Minibinder variants against Porphyromonas 3-dehydroquinate dehydratase

The target is 3-dehydroquinate dehydratase from Porphyromonas, an enzyme of the shikimate pathway. The site consists of a strand with backbone available for pairing, together with nearby helices and loops. All structures and outcomes here are computed predictions that have not been checked by measurement.

Target sequence: MDITGRRIRVEIINGPNLQRIGRREPEIYGTRSMEDWLAEQRTAFSDSLEITYFQSNHEGALIDRLYTLDDEHVDAIILNAGAYSHTSLALADALRAITPPTLEVHISNIYAREEQRRHSLISEACVGVIAGFGLDSYRLALASIPTLLQQSK

Starting minibinder, 69 residues: MKRLVIEVVVDRRKGTPKATVWIEDGRGEVLEYLEEFERPTVTHDQVLAMLRKHNKNEHIVIIMQRIIN

Predicted structure:
């Protein structure tokens, strides 16, 4: 019986320093590990989303992963590129070159931080930005994917 | 490129969050205000409902929360 159809495949990609979520700056990032949080989301979205995860501190590895996901025809990407959001033209170029849409996320409100962090270089290559909800920025991104994918078809 | 913005402001001095939805141009100038309300809470489901109501696929979507202390 195939009444559920194919789930939407989404990968969450975290850039530099985000492997430490749950251990640093708990007022900004919370105290829960990304692995524990992902398990909860996989349960919460089990009927609609297939959620995978990748993290790297290395710009080139993030770019390579984007092209791998493009080759695999992933349905959507959720990207928190950390500081590379503000510095990496190479990452922005990769996002423009691939077919799957990307949602950019930030745990904190980037518009309330340092001037250099107010402007994302990658946001113009993404279909949207969600910022300032803590880990719920990722949850809002996950929940938004069906809406953002279906209205283009 | 135009942006659809959904902003939730939590002003701790006032105690009620405010949600505002607008369209702006690429420079950040507001072209049209679409919706505004204040409620004891603004939930993620309400944010998603505002997205579903106003998204036309020709906008970059911005969803943000701002906290004022």
């Amino acid at each position: 019986m195939d009444i559920t159809g194919r789930r939407i495949r989404v990968e969450i990609i975290n850039g530099p320093n985000l492997q430490r979520i749950g251990r640093r700056e708990p007022e900004i990032y919370g105290t829960r590990s990304m692995e524990d949080w992902l398990a909860e989301q996989r349960t919460a979205f089990s009927d609609s989303l297939e959620i995978t995860y990748f993290q790297s501190n290395h710009e080139g590895a993030l770019i390579d992963r984007l092209y791998t996901l493009d080759d695999e025809h992933v349905d959507a990407i959720i990207l928190n590129a950390g500081a590379y959001s503000h510095t990496s033209l190479a990452l922005a170029d990769a996002l423009r070159a691939i077919t799957p849409p990307t949602l950019e996320v930030h745990i904190s409100n980037i518009y309330a931080r340092e001037e250099q962090r107010r402007h994302s270089l990658i946001s113009e290559a993404c279909v949207g930005v969600i910022a300032g909800f803590g880990l719920d920025s990722y949850r809002l991104a996950l929940a938004s994917i069906p809406t953002l994918l279906q209205q283009s078809k | 490129m135009k942006r659809l913005v959904i902003e939730v402001v939590v002003d701790r001095r006032k105690g009620t969050p405010k949600a505002t939805v607008w369209i702006e141009d690429g420079r950040g100038e507001v072209l049209e205000y679409l919706e505004e309300f204040e409620r004891p809470t603004v939930t993620h489901d309400q944010v998603l409902a505002m997205l579903r109501k106003h998204n036309k696929n020709e906008h970059i979507v911005i969803i943000m929360q701002r906290i004022i202390n």

In the starting design, V61, I63 and Q65 on the binder's fourth strand make backbone hydrogen bonds with target V127, V129 and A131. The binder's first helix lays H44, L48, L51 and R52 along the target helix bearing D136, L140, A143, S144 and T147. Each design below is made from the running best, and all substitutions are in the binder.

The predicted change in binding for L51→F + I63→V is a large decrease. Binder L51 rests against target S144 and T147, while I63 pairs with the target strand and contacts I130 and F133. The variant cannot be placed reliably. Crowding by phenylalanine or looser packing by valine could each be responsible.

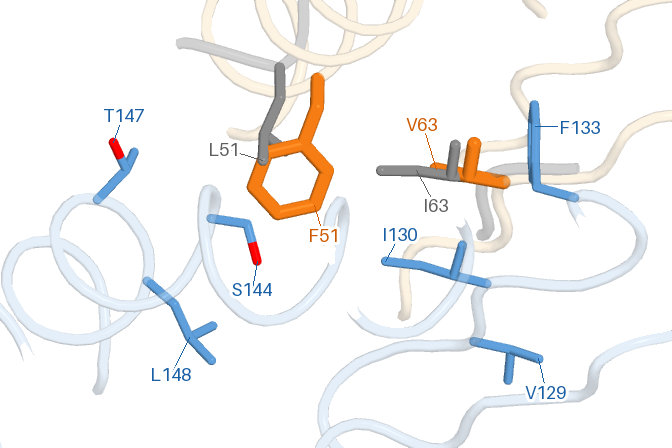
L51→F + I63→V near target I130, F133, S144 and T147, with old side chains gray, new ones orange and target residues blue. Only one of the repeated predictions is pictured each time, with dashes for its possible hydrogen bonds; only those that persist from model to model count as bonds in the text.

The binder with N57→P is predicted to outbind the running best, and the substitution is carried forward. This loop position gives up a hydrogen bond to the backbone of target Q151 but still lies against that residue. Proline restricts backbone motion, so it may help by steadying the loop.

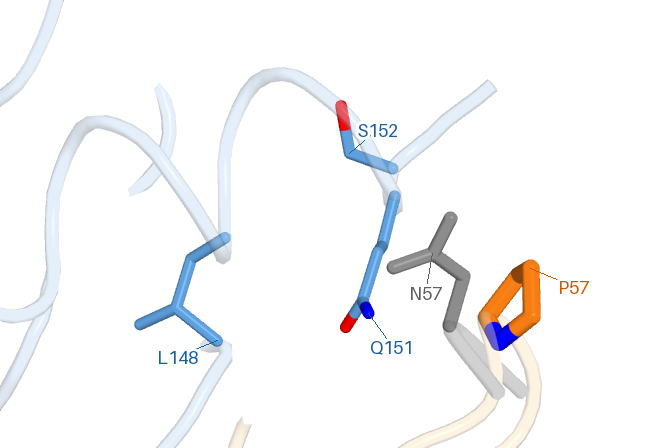
N57→P beside target L148, Q151 and S152.

Modelled engagement of the target by the M64→R variant is about unchanged, and the running best keeps methionine. Either side chain at this fourth-strand position leans on target Y111, probably because arginine's long hydrocarbon stem can stand in for methionine.

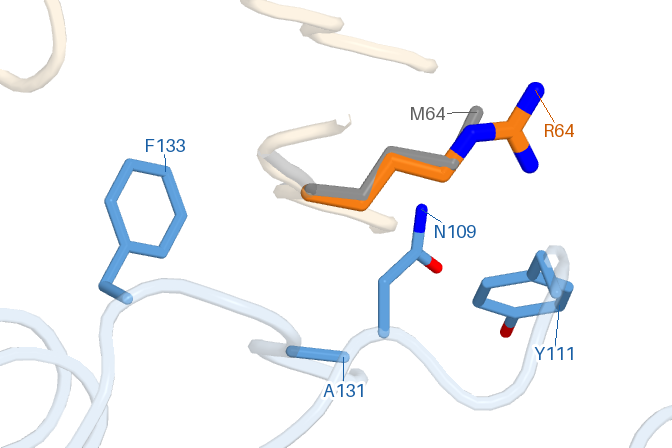
M64→R with target N109, Y111, A131 and F133.

For R3→E + L48→K, computed binding shows a large decrease. Binder R3, on the first strand, forms a salt bridge with target E124, and helix residue L48 sits against target L140, A143 and S144. No dependable pose emerges for the variant. Glutamate would face a like charge and lysine a largely nonpolar patch, so either could be at fault.

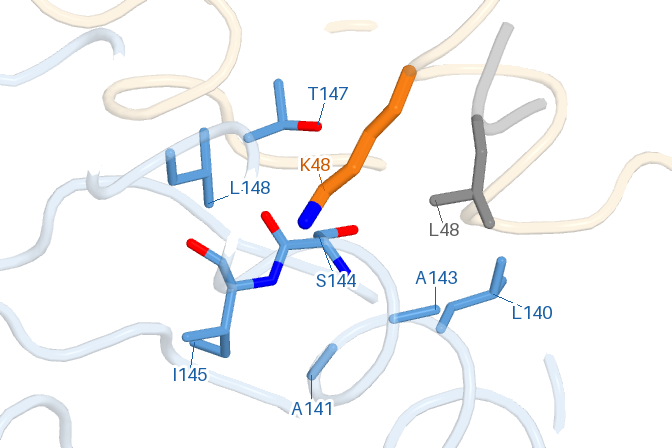
L48→K laid onto the earlier design's pose, near target L140, A143 and S144.

The binder with H44→Y + L48→Y is expected to fall far short of the running best. In the helix, H44 hydrogen-bonds to target D136 and touches L140. Y44 keeps that bond but trades L140 for target F133 and R139, while Y48 retains only target A143. Both positions leave L140, suggesting that the two large rings together fit poorly between the helices.

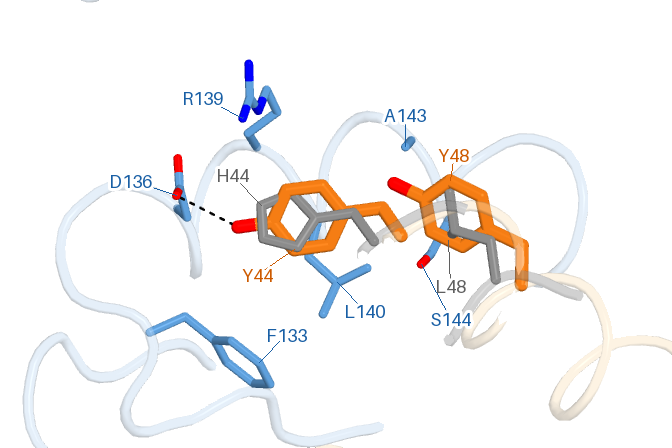
H44→Y + L48→Y with target F133, D136, R139, L140 and A143.

Predicted engagement by the H44→K + M64→L variant wanes sharply. Beforehand, binder H44 meets target D136 and L140, and binder M64 meets target Y111; afterwards the binding arrangement is uncertain. Lysine could in principle pair with aspartate, but may miss the packing of the histidine ring. Branched leucine may also fit Y111 less well.

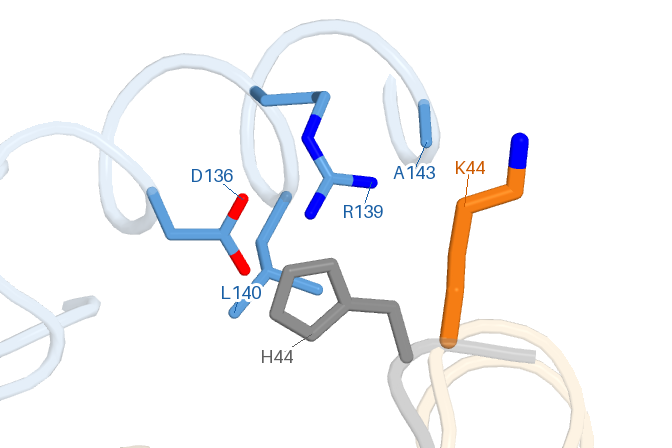
H44→K near target D136, R139, L140 and A143.

The modelled effect of R3→E + R66→S on binding is a large decrease. Binder R66, on the fourth strand, only grazes target N109, whereas R3 has the salt bridge to target E124. As with the earlier R3→E design, no reliable complex results. Charge repulsion fits both cases, though neither isolates it.

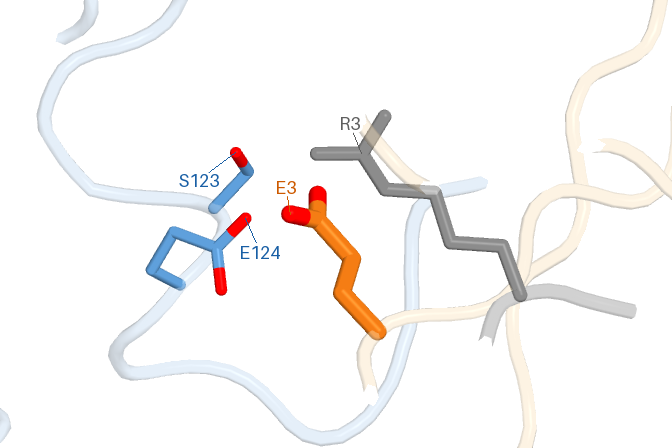
R3→E laid onto the earlier design's pose, beside target S123 and E124.

The binder with M1→R + I60→F is predicted to outbind the running best, and both substitutions are kept. At the binder's N terminus, M1 has no lasting target contact, while R1 hydrogen-bonds to the backbone of target C126. On the fourth strand, I60 touches target E124, whereas F60 spreads over target S123, C126, V127, G128 and V129. Binder I62 also gains contact with V129. The flat ring plausibly covers this stretch better, although either substitution may supply the gain.

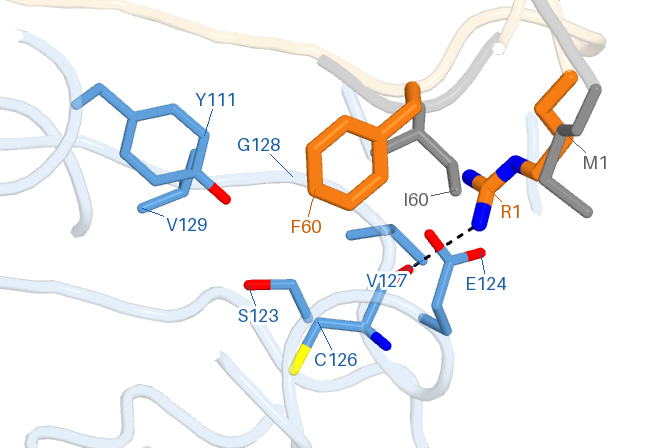
M1→R + I60→F with target S123, E124 and C126 through V129.

Computed engagement by the H44→Q + R66→M variant drops steeply. The substitutions replace the histidine lying on target D136 and L140 and the arginine brushing target N109, and the variant has no trustworthy placement. Glutamine can hydrogen-bond but lacks a ring, which may matter, as may the loss of arginine.

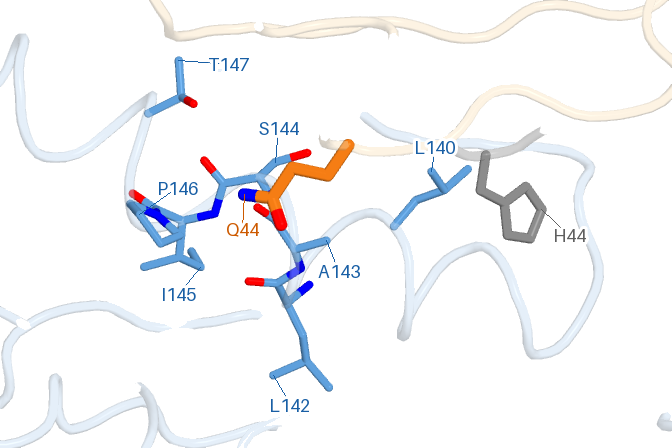
H44→Q laid onto the earlier design's pose, near target L140, A143 and S144.

With V47→W + K56→H, the predicted change in binding is a large decrease. Helix position 47 touches target L140 before and after, while loop position 56 loses a faint contact with target Q151. Binder H44 moves from target L140 to A143, and binder L48 loses target A143 and S144. Tryptophan's bulk may be disturbing how its neighbours sit.

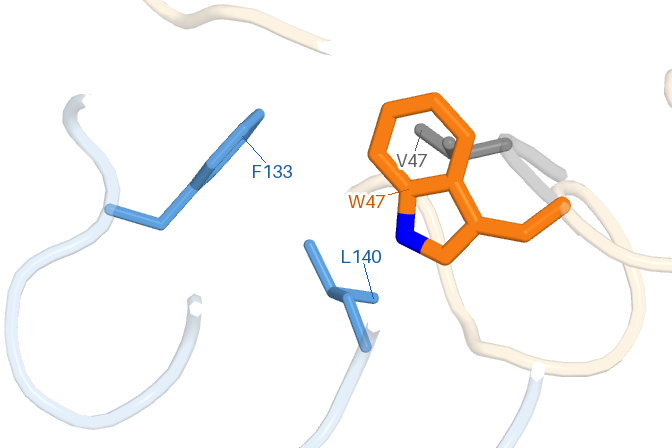
V47→W with target F133 and L140.

The binder with R1→Y + F60→Y is computed to underperform the running best by a wide margin. Y1 loses the hydrogen bond to target C126, and Y60 covers only target V127 and G128. The binder shifts, with its V47, L48 and L51 leaving target L140, S144 and T147 respectively. The added hydroxyl at position 60 may be hard to accommodate, but its effect cannot be separated from the loss of R1.

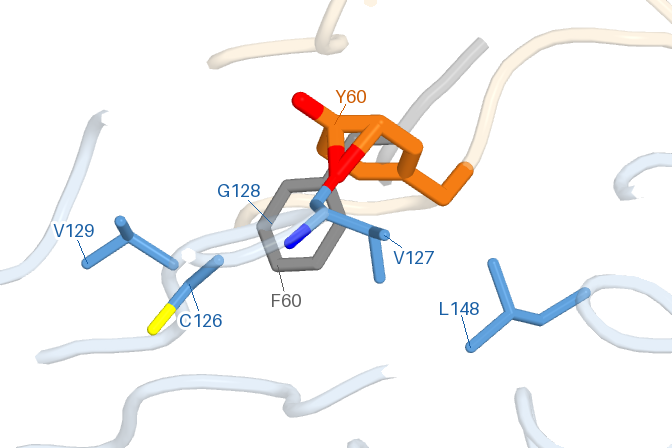
F60→Y with the old binder laid onto the new pose, near target C126 through V129.

Engagement by the R1→K + L48→A variant is predicted to wane. Lysine keeps the positive charge but not arginine's hydrogen bond to target C126. Where L48 rests on target A143 and S144, alanine only skims L140 and A143, and is probably too short to fill the space between the helices.

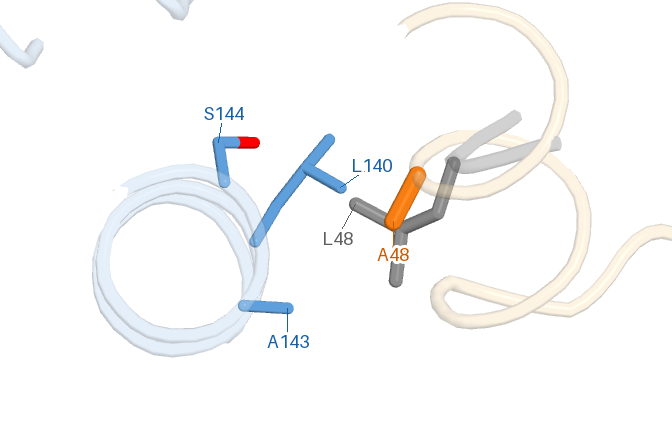
L48→A with target L140, A143 and S144.

The expected change in binding for E24→K + K56→L is a large decrease. Binder E24, on the second strand, forms a salt bridge with target R117, and K56 lightly touches target Q151. The variant's position on the target is unresolved. Putting a positive charge opposite R117 is a plausible cause, though the loop substitution may contribute.

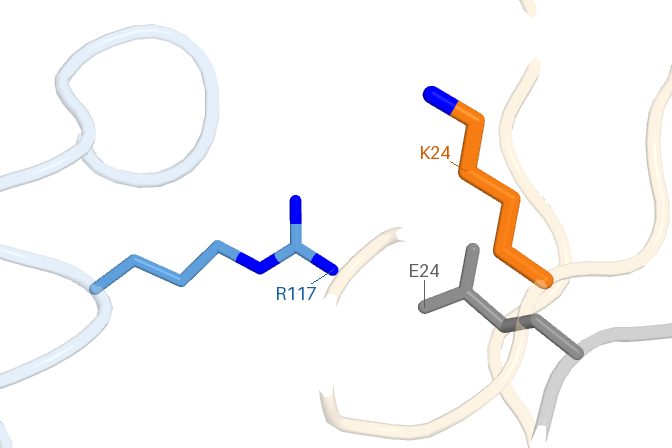
E24→K laid onto the earlier design's pose, beside target R117.

The binder with E24→W + R66→N trails far behind the running best in predicted binding. It gives up the acid that pairs with target R117 and the arginine near target N109, and yields no convincing pose. Tryptophan is uncharged, so simply losing the salt bridge could account for both designs altered at position 24.

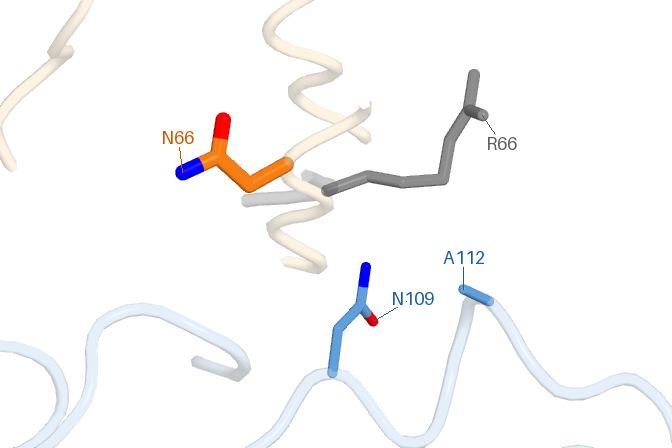
R66→N laid onto the earlier design's pose, near target N109 and A112.

Modelled engagement by the N55→D + R66→Y variant weakens greatly. Binder loop residue N55 touches and hydrogen-bonds to target Q151, while R66 just reaches target N109; the new contacts cannot be assigned. Aspartate removes a hydrogen-bond donor and adds a charge, which may suit Q151 less well, but R66 changes too.

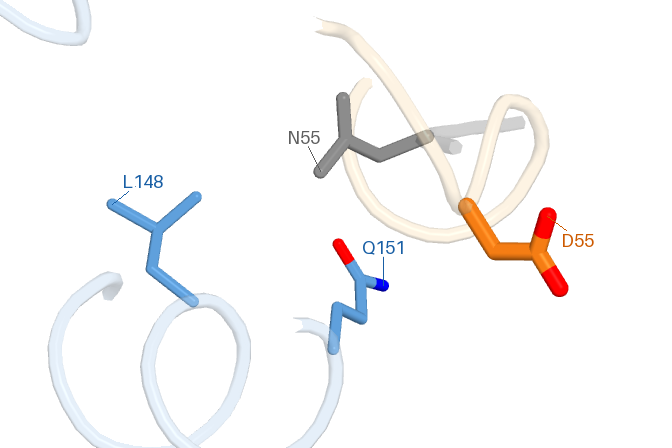
N55→D with target L148 and Q151.

For Q65→M + R66→L, the computed result is a large decrease in binding. On the fourth strand, Q65 hydrogen-bonds through its backbone to target N109 and A131, and through its side chain to the backbone of target G132, while touching F133. The variant finds no clear placement. Methionine cannot replace that side-chain bond, a possible cost alongside the loss of neighbouring R66.

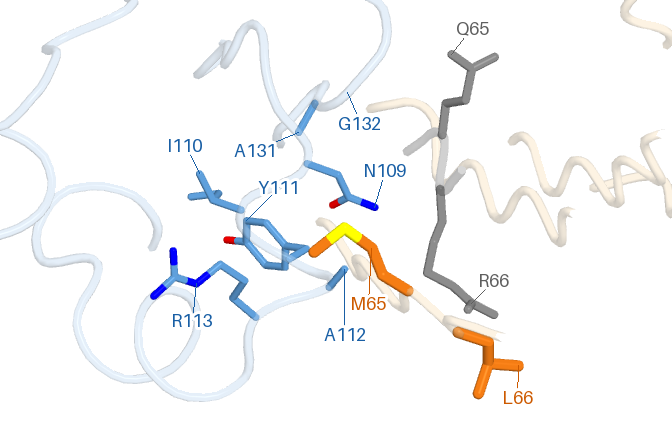
Q65→M + R66→L laid onto the earlier design's pose, near target N109, A131 and G132.

The binder with V61→N is predicted to underperform the running best severely. V61 pairs with target V127 and V129 through its backbone, yet changing its side chain alone leaves no reliable pose. Valine favors strand geometry much more than asparagine does, so the substitution may unsettle the pairing strand or the binder's fold.

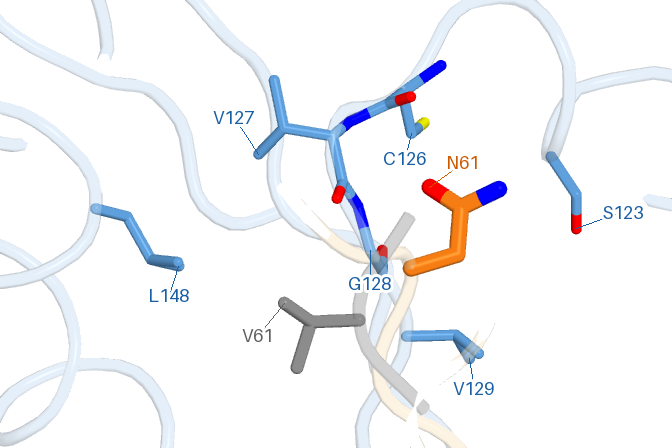
V61→N laid onto the earlier design's pose, near target V127, G128 and V129.

Predicted engagement by the P17→A + H59→Y variant intensifies, and both substitutions are kept. Position 17, on the second strand, has no persistent target contact in either form, and loop position 59 only grazes target V127 before and after. Elsewhere, binder R1 gains a hydrogen bond to the backbone of target E124, and binder H44 gains one to target D136. The substituted residues' own contacts do not explain the result; removing proline from a strand may help indirectly.

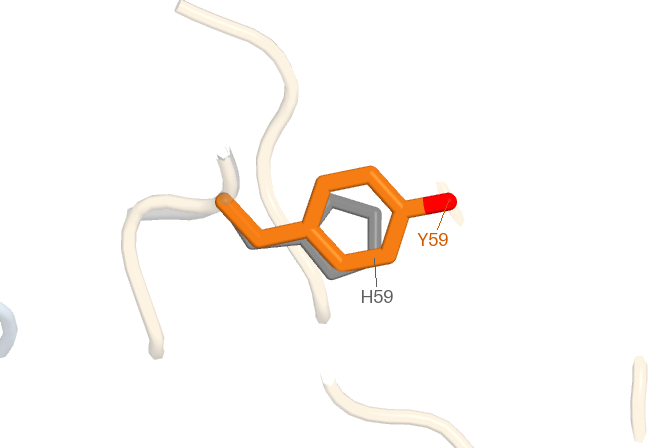
H59→Y, with no target residue close enough to be drawn.

The best design overall carries M1→R + P17→A + N57→P + H59→Y + I60→F. It is predicted to bind far better than the start, and its interface is modelled with confidence.

Final sequence: RKRLVIEVVVDRRKGTAKATVWIEDGRGEVLEYLEEFERPTVTHDQVLAMLRKHNKPEYFVIIMQRIIN

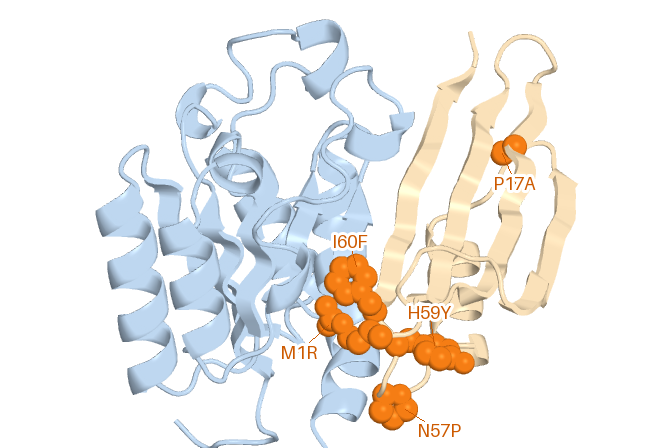
The whole final complex, with the target pale blue, the binder pale orange and side chains that differ from the start as orange spheres.

The predictions favor a binder that pairs a strand with target V127, V129 and A131 and sets a helix against the target face from D136 to T147. On the binder strand, they favor phenylalanine at 60, β-branched V61 and I63, and an amide at 65 that reaches the backbone of target G132. Position 64 accepts methionine or arginine against target Y111. On the binder helix, they favor histidine at 44 and moderately sized aliphatic residues at 47, 48 and 51. Around these, the preferred binder has N55 and P57 beside target Q151, R1 bonding to target backbone, R3 and E24 complementing target E124 and R117, and A17 together with Y59.

The predictions argue against asparagine at binder position 61. Less certainly, because those substitutions come in pairs, they also disfavor large aromatics on the helix face, lysine or alanine at 48, tyrosine at 60 and charge reversal at 3 or 24. They also favor keeping R66: its contact is slight, but every design that replaces it, always alongside another substitution, is predicted to bind far worse.